Mutants of a minibinder against a probable inosine/xanthosine triphosphatase

The target is a probable inosine/xanthosine triphosphatase: MKIAIGSTNPTKVRAARNVLRKIYPRAEFIAREVSSGVPKQPHGDKQTRRGAVNRARRVREALRADLGVGLEAGIIETEYGMMTCAWVAIVDQSGRVGIGGSTNMLLPDEVAARLKAGDELGEAMDAFANIENVKHKMGAIGILTRGLSNRQRAYEQIVKLAVARFLWKDKYKK

Our starting minibinder is: LSQDEIDELMNALLEEMWLAYQAGKNLTDEVIEEIARAVTDAHGVDFEDLKPDFDYFMKNAGTFL

Here is the predicted structure of the unmutated complex.
């Protein structure tokens, strides 16, 4: 069994491999960067979810894999303020799609203001981290939750949600 | 190192990094490397065998979610 992961980001790749190896213990995992077909920083759940699905489909086809996995993060505006979001898609050879979404975390006002001024989340978090004397390589989730969670753990949970449909293959109609 | 051994070590590194952060440590590049060396020592692995994957993680671990 071959599982293709549509990113070379080590955090995303390890998150997918950590979860899916428990379900598919003999699978070969291959990571390949593919285009998302959406902006580098997606805005809104629809755009972010589309990016995840595009990556899953494109990498599965490119590697002729049994499963393709796409992981995409973005930002959303809500009535409570600016938040993160993330989506994972898993696609099989027949075109079945498993979808999971999570990681809606409210962002600090300073971070939100920088995003509204045109910064990407990485730039906004770099500025926040410098003021708070925190290393930016830890990711927004790890920094802001003070280590209660992190990017890898967050993506692992979403991969678990996305795979659920494949654990109940005959209970989903597309 | 096999991919499974690399993943086990990198998962242990992640856990120790975030425990240190919860305890109030600033995770500078130097502190993260010290933790990685401690993790490899605890697993009976030479840090130099993990170093390519550690270096790739450090270069590609961004703040974007």
């Amino acid at each position: 069994m071959k599982i293709a992961i549509g990113s070379t980001n080590p955090t995303k790749v390890r998150a997918a491999r950590n979860v899916l190896r428990k379900i598919y213990p003999r699978a070969e995992f291959i990571a390949r960067e593919v285009s998302s077909g959406v902006p580098k920083q997606p805005h809104g759940d629809k755009q972010t979810r589309r990016g995840a699905v595009n990556r899953a489909r494109r990498v599965r086809e490119a590697l002729r894999a049994d499963l393709g996995v796409g992981l995409e993060a973005g930002i959303i505006e809500t009535e409570y303020g600016m938040m993160t979001c993330a989506w994972v898609a898993i696609v099989d050879q027949s075109g079945r799609v498993g979808i999971g979404g999570s990681t809606n975390m409210l962002l600090p006002d300073e971070v939100a203001a920088r995003l509204k001024a045109g910064d990407e989340l990485g730039e906004a978090m770099d500025a926040f981290a410098n003021i708070e004397n925190v290393k930016h390589k830890m990711g927004a989730i790890g920094i802001l939750t003070r280590g209660l969670s992190n990017r890898q753990r967050a993506y692992e949970q979403i991969v678990k949600l996305a795979v659920a449909r494949f654990l109940w293959k005959d209970k989903y109609k597309k | 190192l096999s991919q499974d051994e690399i993943d086990e070590l990198m998962n242990a590194l992640l856990e120790e990094m975030w425990l240190a952060y919860q305890a109030g440590k600033n995770l500078t590049d130097e502190v993260i490397e010290e933790i990685a060396r401690a993790v490899t020592d605890a697993h009976g692995v030479d840090f130099e065998d993990l170093k390519p994957d550690f270096d790739y993680f450090m270069k590609n671990a961004g703040t974007f979610l």

Every structure here is predicted, and every verdict on binding is computed from those structures rather than measured.

1. Once Phe64Ile is in place, the binder is predicted to bind about as before. The start has no reliable pose, so we have no old contacts to compare. The new isoleucine, in the binder's tail, rests against target Gly122 without evident benefit, and we keep the start.

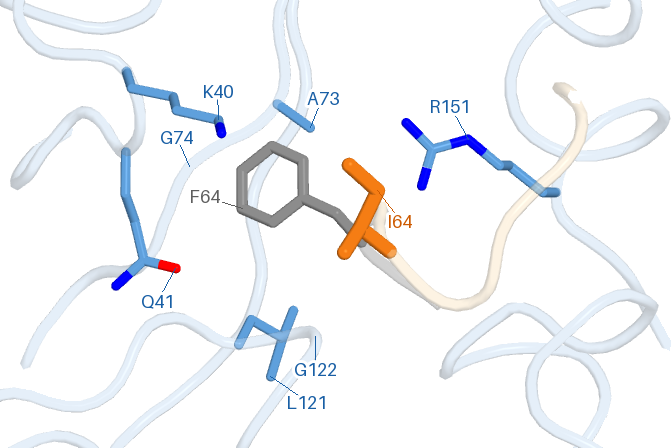
Phe64Ile near target Leu121, Gly122 and Arg151, with the old side chain gray, the new one orange and target residues blue. The close-ups each come from a single predicted structure, whose polar contacts are dashed; a bond that most other predictions lack is treated as absent in the text.

2. The Asp7Ser mutant is a weaker predicted binder than the start. It removes a negative charge from the binder's first helix, but neither design can be placed with confidence, so contacts cannot explain the loss.

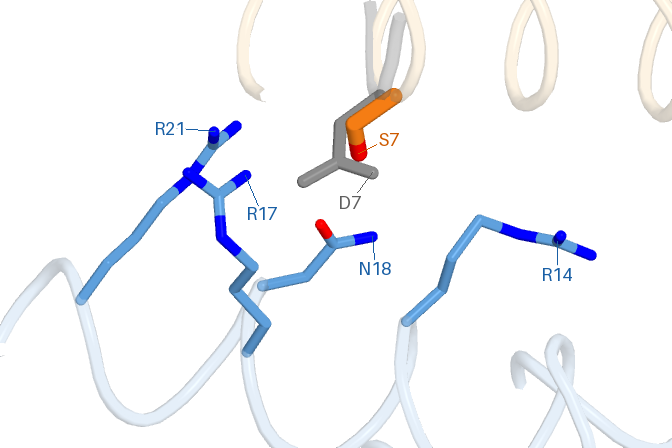
Asp7Ser with target Arg14, Arg17, Asn18 and Arg21.

3. Against the start, Asp4Ile is predicted to give a better binder. A credible pose now appears, with Ile4 of the first helix lying against target Arg21. Arginine has a hydrocarbon stem beneath its charged tip, which may suit isoleucine. We carry this mutation forward.

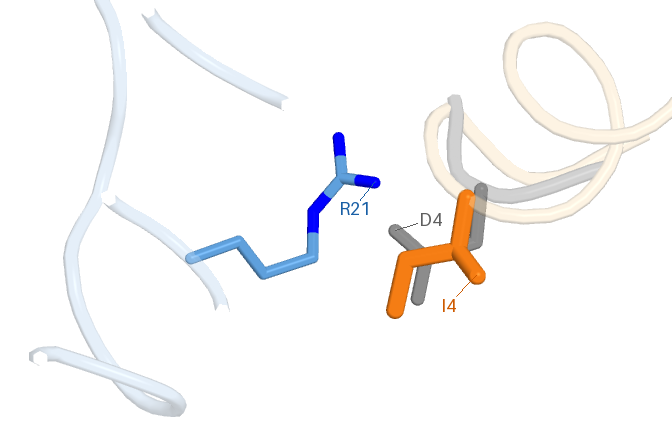
Asp4Ile beside target Arg21.

4. The effect of Ile4Glu on predicted binding is detrimental. Isoleucine leans on target Arg21, whereas glutamate leaves the pose uncertain. Both acids fare worse here than isoleucine, suggesting that nonpolar packing matters more than an opposite charge.

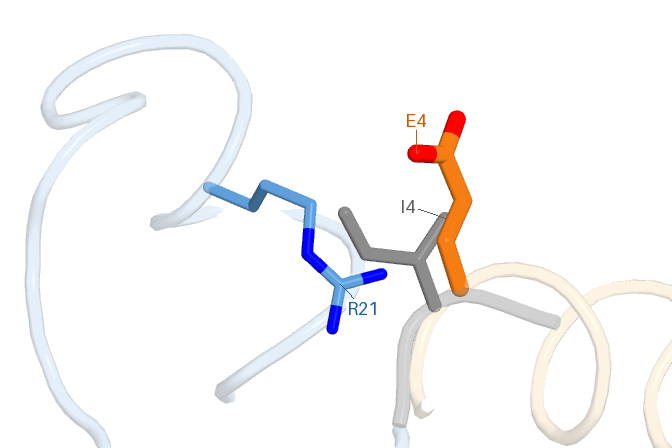
Ile4Glu beside target Arg21.

5. With Asn26Gln, the binder is predicted to hold the target far more loosely. Asn26, in a binder loop, sits against target Lys135, and the mutant has no dependable pose. The amide is retained, so the extra length may be the trouble.

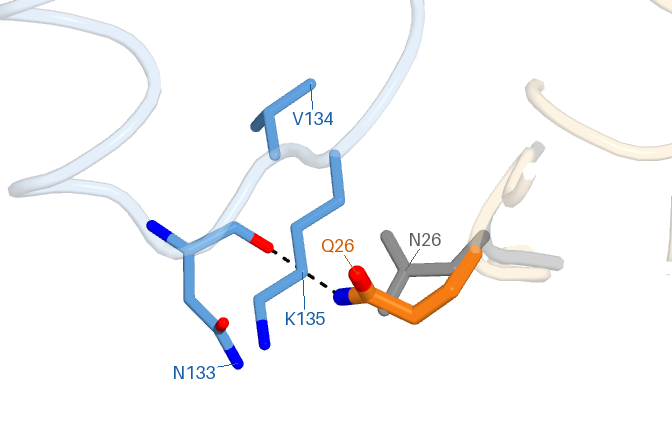
Asn26Gln with target Asn133, Val134 and Lys135.

6. The Leu27Ala mutant is modelled as a weaker binder than the best design so far. Leu27, in the same loop, contacts target His136, and with alanine the placement becomes uncertain. A methyl group may be too small to support the loop against the target.

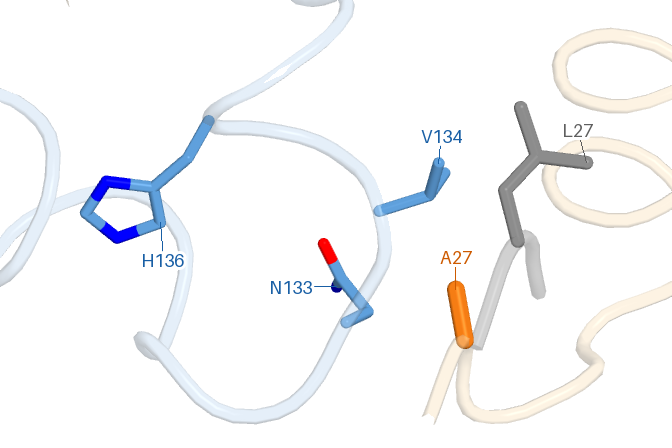
Leu27Ala with target Asn133, Val134 and His136.

7. Against the best design so far, Asp7Ile is predicted to leave a much poorer binder. We can now see Asp7 forming salt bridges with target Arg14, Arg17 and Arg21. Isoleucine cannot pair with these charges, which probably explains why no convincing pose remains.

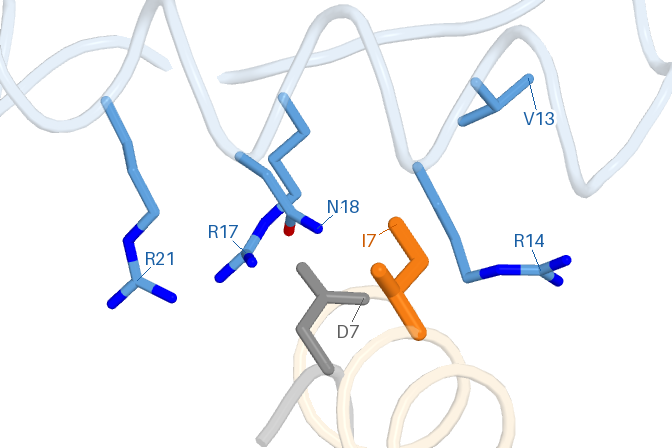
Asp7Ile with target Arg14, Arg17 and Arg21.

8. The computed effect of Trp18Gly on binding is favorable. The tryptophan, in the first helix, lies against target His136, Met138, Gly142, Gly147 and Asn150, while glycine only grazes that area. Binder Leu14 loses target Asn150, but binder Tyr21 gains packing against target Met138, and the backbone of binder Asn60 hydrogen-bonds to target Asn9. Removing the bulky ring may let the binder settle better. We keep Gly18 alongside Ile4.

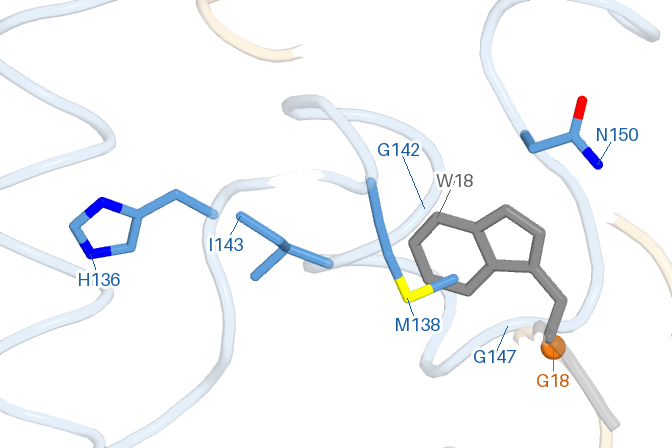
Trp18Gly with target His136, Met138, Gly147 and Asn150.

9. Once Ala61Ile is introduced, predicted binding is far looser. In the binder's tail, the Ala61 backbone hydrogen-bonds to target Arg151. Isoleucine contacts target Lys137 instead, and the bond from binder Asn60 to target Asn9 also disappears. The branched side chain probably displaces the backbone.

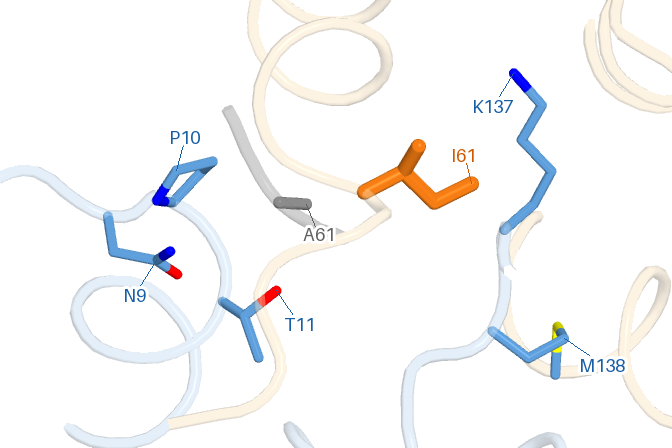
Ala61Ile with target Asn9, Pro10 and Lys137.

10. The Leu27Asp mutant is about level with the best design so far in predicted binding. Leucine now contacts target Met138. Aspartate instead hydrogen-bonds to the backbone of target Lys135, while binder Met17 picks up the methionine contact. That bond, unavailable to an alanine side chain, may offset the lost packing. Leu27 stays.

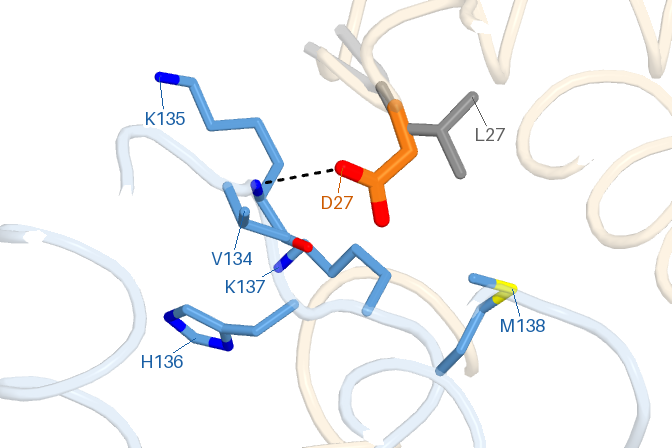
Leu27Asp with target Lys135, His136 and Met138.

11. Against the best design so far, Gln22Met is expected to give a poorer binder. Gln22, in the first helix, hydrogen-bonds to the backbone of target Gly147. Methionine touches both that glycine and target Leu148, but the added packing apparently does not repay the lost bond.

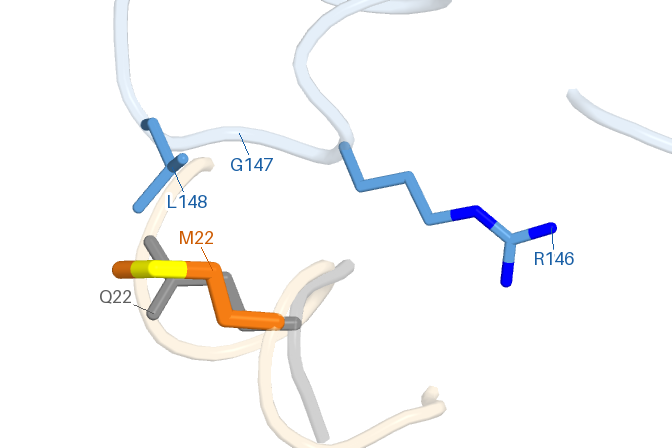
Gln22Met with target Arg146, Gly147 and Leu148.

12. The effect of Asp29Trp on predicted binding is roughly neutral. The binder's second helix gives up a salt bridge to target Lys135 for a glancing contact with target Val134, which binder Ile32 also reaches. The bridge seems dispensable or compensated, and we retain Asp29.

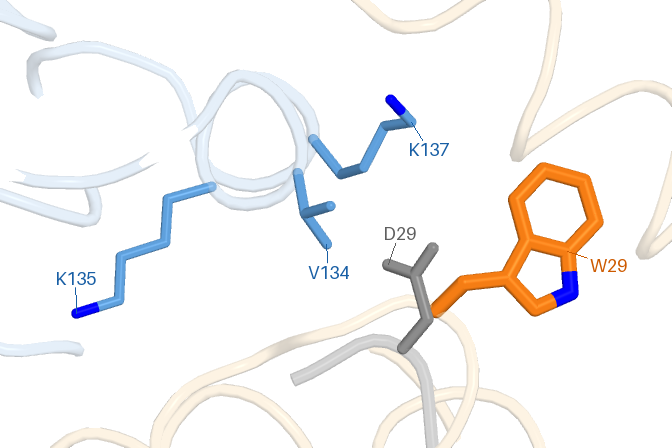
Asp29Trp with target Val134, Lys135 and Lys137.

13. With Phe64Gly, the binder is predicted to bind more tightly. Phenylalanine rests on target Leu121, with its backbone bonded to target Arg151. Glycine instead makes a backbone-to-backbone hydrogen bond with target Ala140. So does binder Leu65, which also gains packing against target Ala73 and Thr103. Glycine's flexibility plausibly allows a tail conformation that phenylalanine and isoleucine disfavor. We carry it forward.

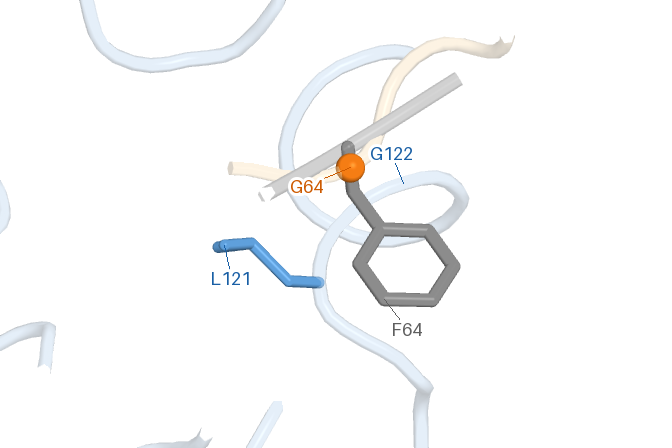
Phe64Gly with target Leu121 and Gly122.

14. The Gly64Glu mutant is a weaker predicted binder than the best design so far. Glutamate gains a salt bridge to target Lys12, but its backbone bond switches from target Ala140 back to Arg151. Binder Ala61 loses its bond to target Asn9, and binder Leu65 leaves target Thr84. The tail's path seems to outweigh the new charge pair.

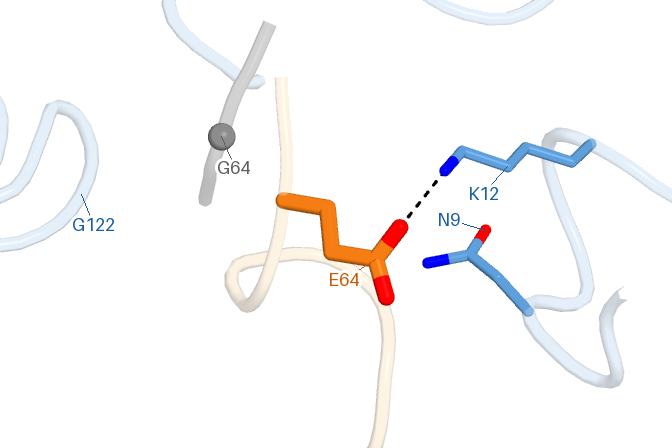
Gly64Glu with target Asn9, Lys12 and Gly122.

15. Against the best design so far, Ala61Val is predicted to leave a poorer binder. Alanine's backbone now bonds to target Asn9 and Arg151, and valine keeps only the latter. Valine contacts target Lys137 while binder Phe57 loses it. As with isoleucine, a branched side chain seems to crowd this spot.

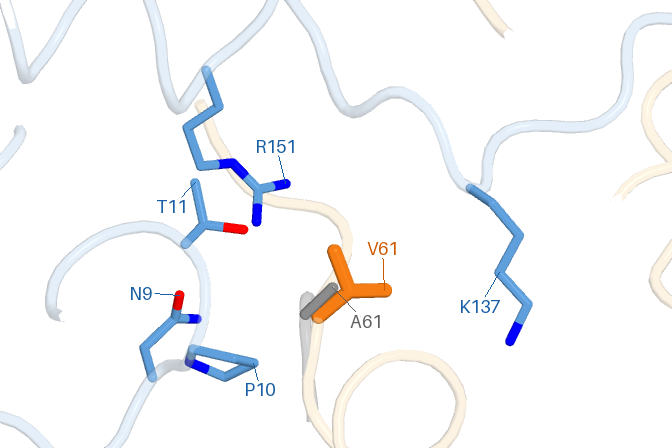
Ala61Val with target Asn9, Lys137 and Arg151.

16. The modelled effect of Tyr21Met on binding is about neutral. Tyr21, in the first helix, contacts target His136, Ile143 and Arg146 and hydrogen-bonds to the Ile143 backbone. Methionine lies against target Met138, Arg146 and Gly147, and binder Gln22 reaches target Leu148. Here packing apparently can replace a hydrogen bond, though without a gain, so Tyr21 stays.

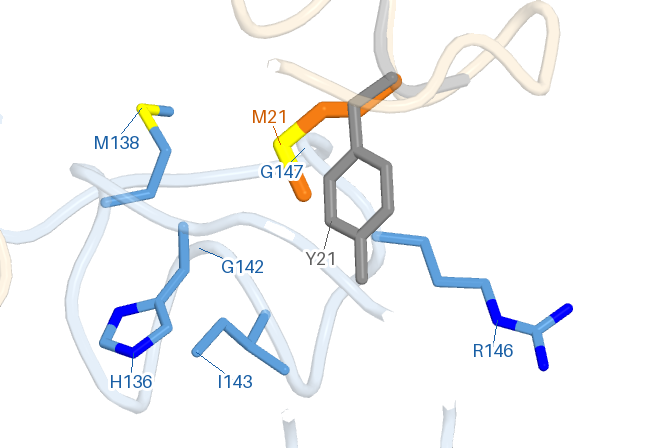
Tyr21Met with target His136, Met138, Ile143 and Arg146.

17. Once Asp7Glu is made, the binder is expected to bind far more loosely. Aspartate bridges target Arg14, Arg17 and Arg21, whereas glutamate pairs only with Arg17. The charge is unchanged, so we can infer that the shorter reach positions it better among the arginines.

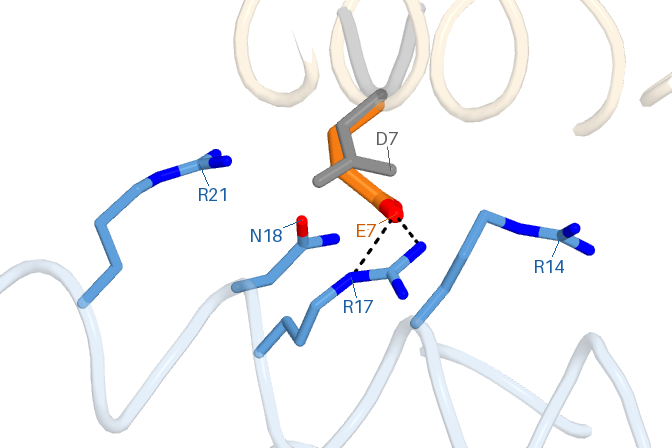
Asp7Glu with target Arg14, Arg17 and Arg21.

18. The Asp7Tyr mutant is predicted to be a much weaker binder than the best design so far. A large neutral ring replaces the carboxylate that engages the target's arginines, and no trustworthy pose emerges. Lost charge and added bulk could both contribute.

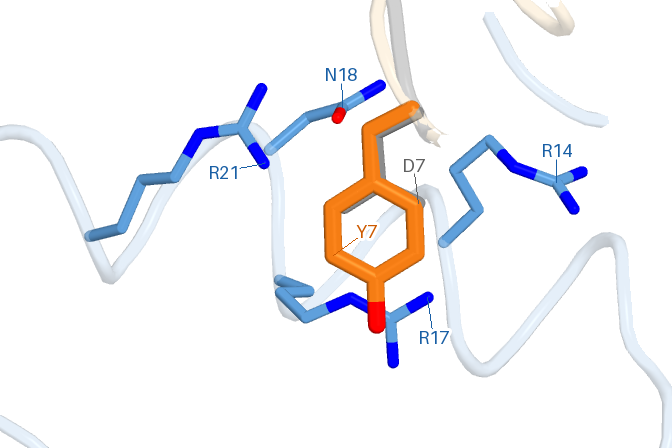
Asp7Tyr laid onto the earlier design's pose, with target Arg14, Arg17 and Arg21.

19. Against the best design so far, Leu65Arg is predicted to give a poorer binder. The terminal leucine nestles among target Ala73, Thr84, Thr103, Ile141 and Tyr155, with backbone bonds to target Ala140 and Ile141. Arginine merely brushes polar target residues such as Asn9, Lys12 and Arg151, and binder Ala61 and Gly64 lose backbone bonds too. A charged side chain probably cannot occupy the leucine's largely nonpolar pocket.

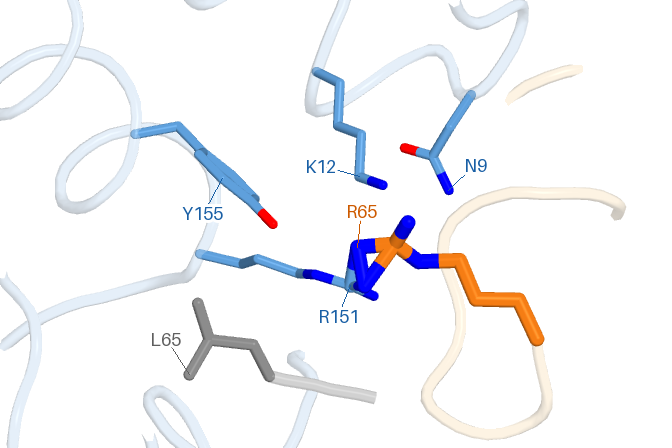
Leu65Arg, with the old binder laid onto the new pose, near target Asn9, Lys12, Arg151 and Tyr155.

The best design overall is Asp4Ile/Trp18Gly/Phe64Gly, predicted to bind far better than the start: LSQIEIDELMNALLEEMGLAYQAGKNLTDEVIEEIARAVTDAHGVDFEDLKPDFDYFMKNAGTGL

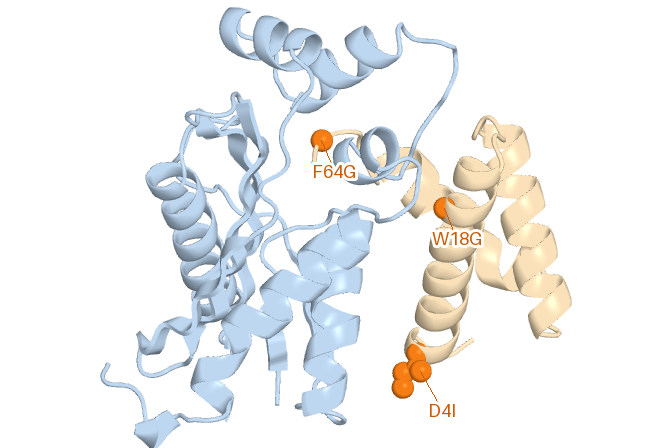
The final complex, with the target pale blue, the binder pale orange and the Asp4Ile/Trp18Gly/Phe64Gly positions as orange spheres.

So what does this target want? On the binder's first helix, the predictions favor aspartate at position 7, facing target Arg14, Arg17 and Arg21. Serine, isoleucine, tyrosine and even glutamate all do worse. They favor nonpolar isoleucine over an acid at position 4, glycine over tryptophan at 18, and a hydrogen-bonding glutamine at 22. In the following loop, they argue against lengthening Asn26 or trimming Leu27 to alanine, although aspartate is tolerated at 27, as are methionine at 21 and tryptophan at 29 on the flanking helices.

In the binder's tail, the predictions favor small residues, Ala61 and Gly64, whose backbones bond to the target, and a nonpolar Leu65 to fill the pocket by target Ile141 and Tyr155. They disfavor branching at 61, glutamate at 64 and arginine at 65, where new side-chain contacts come at the expense of backbone hydrogen bonds.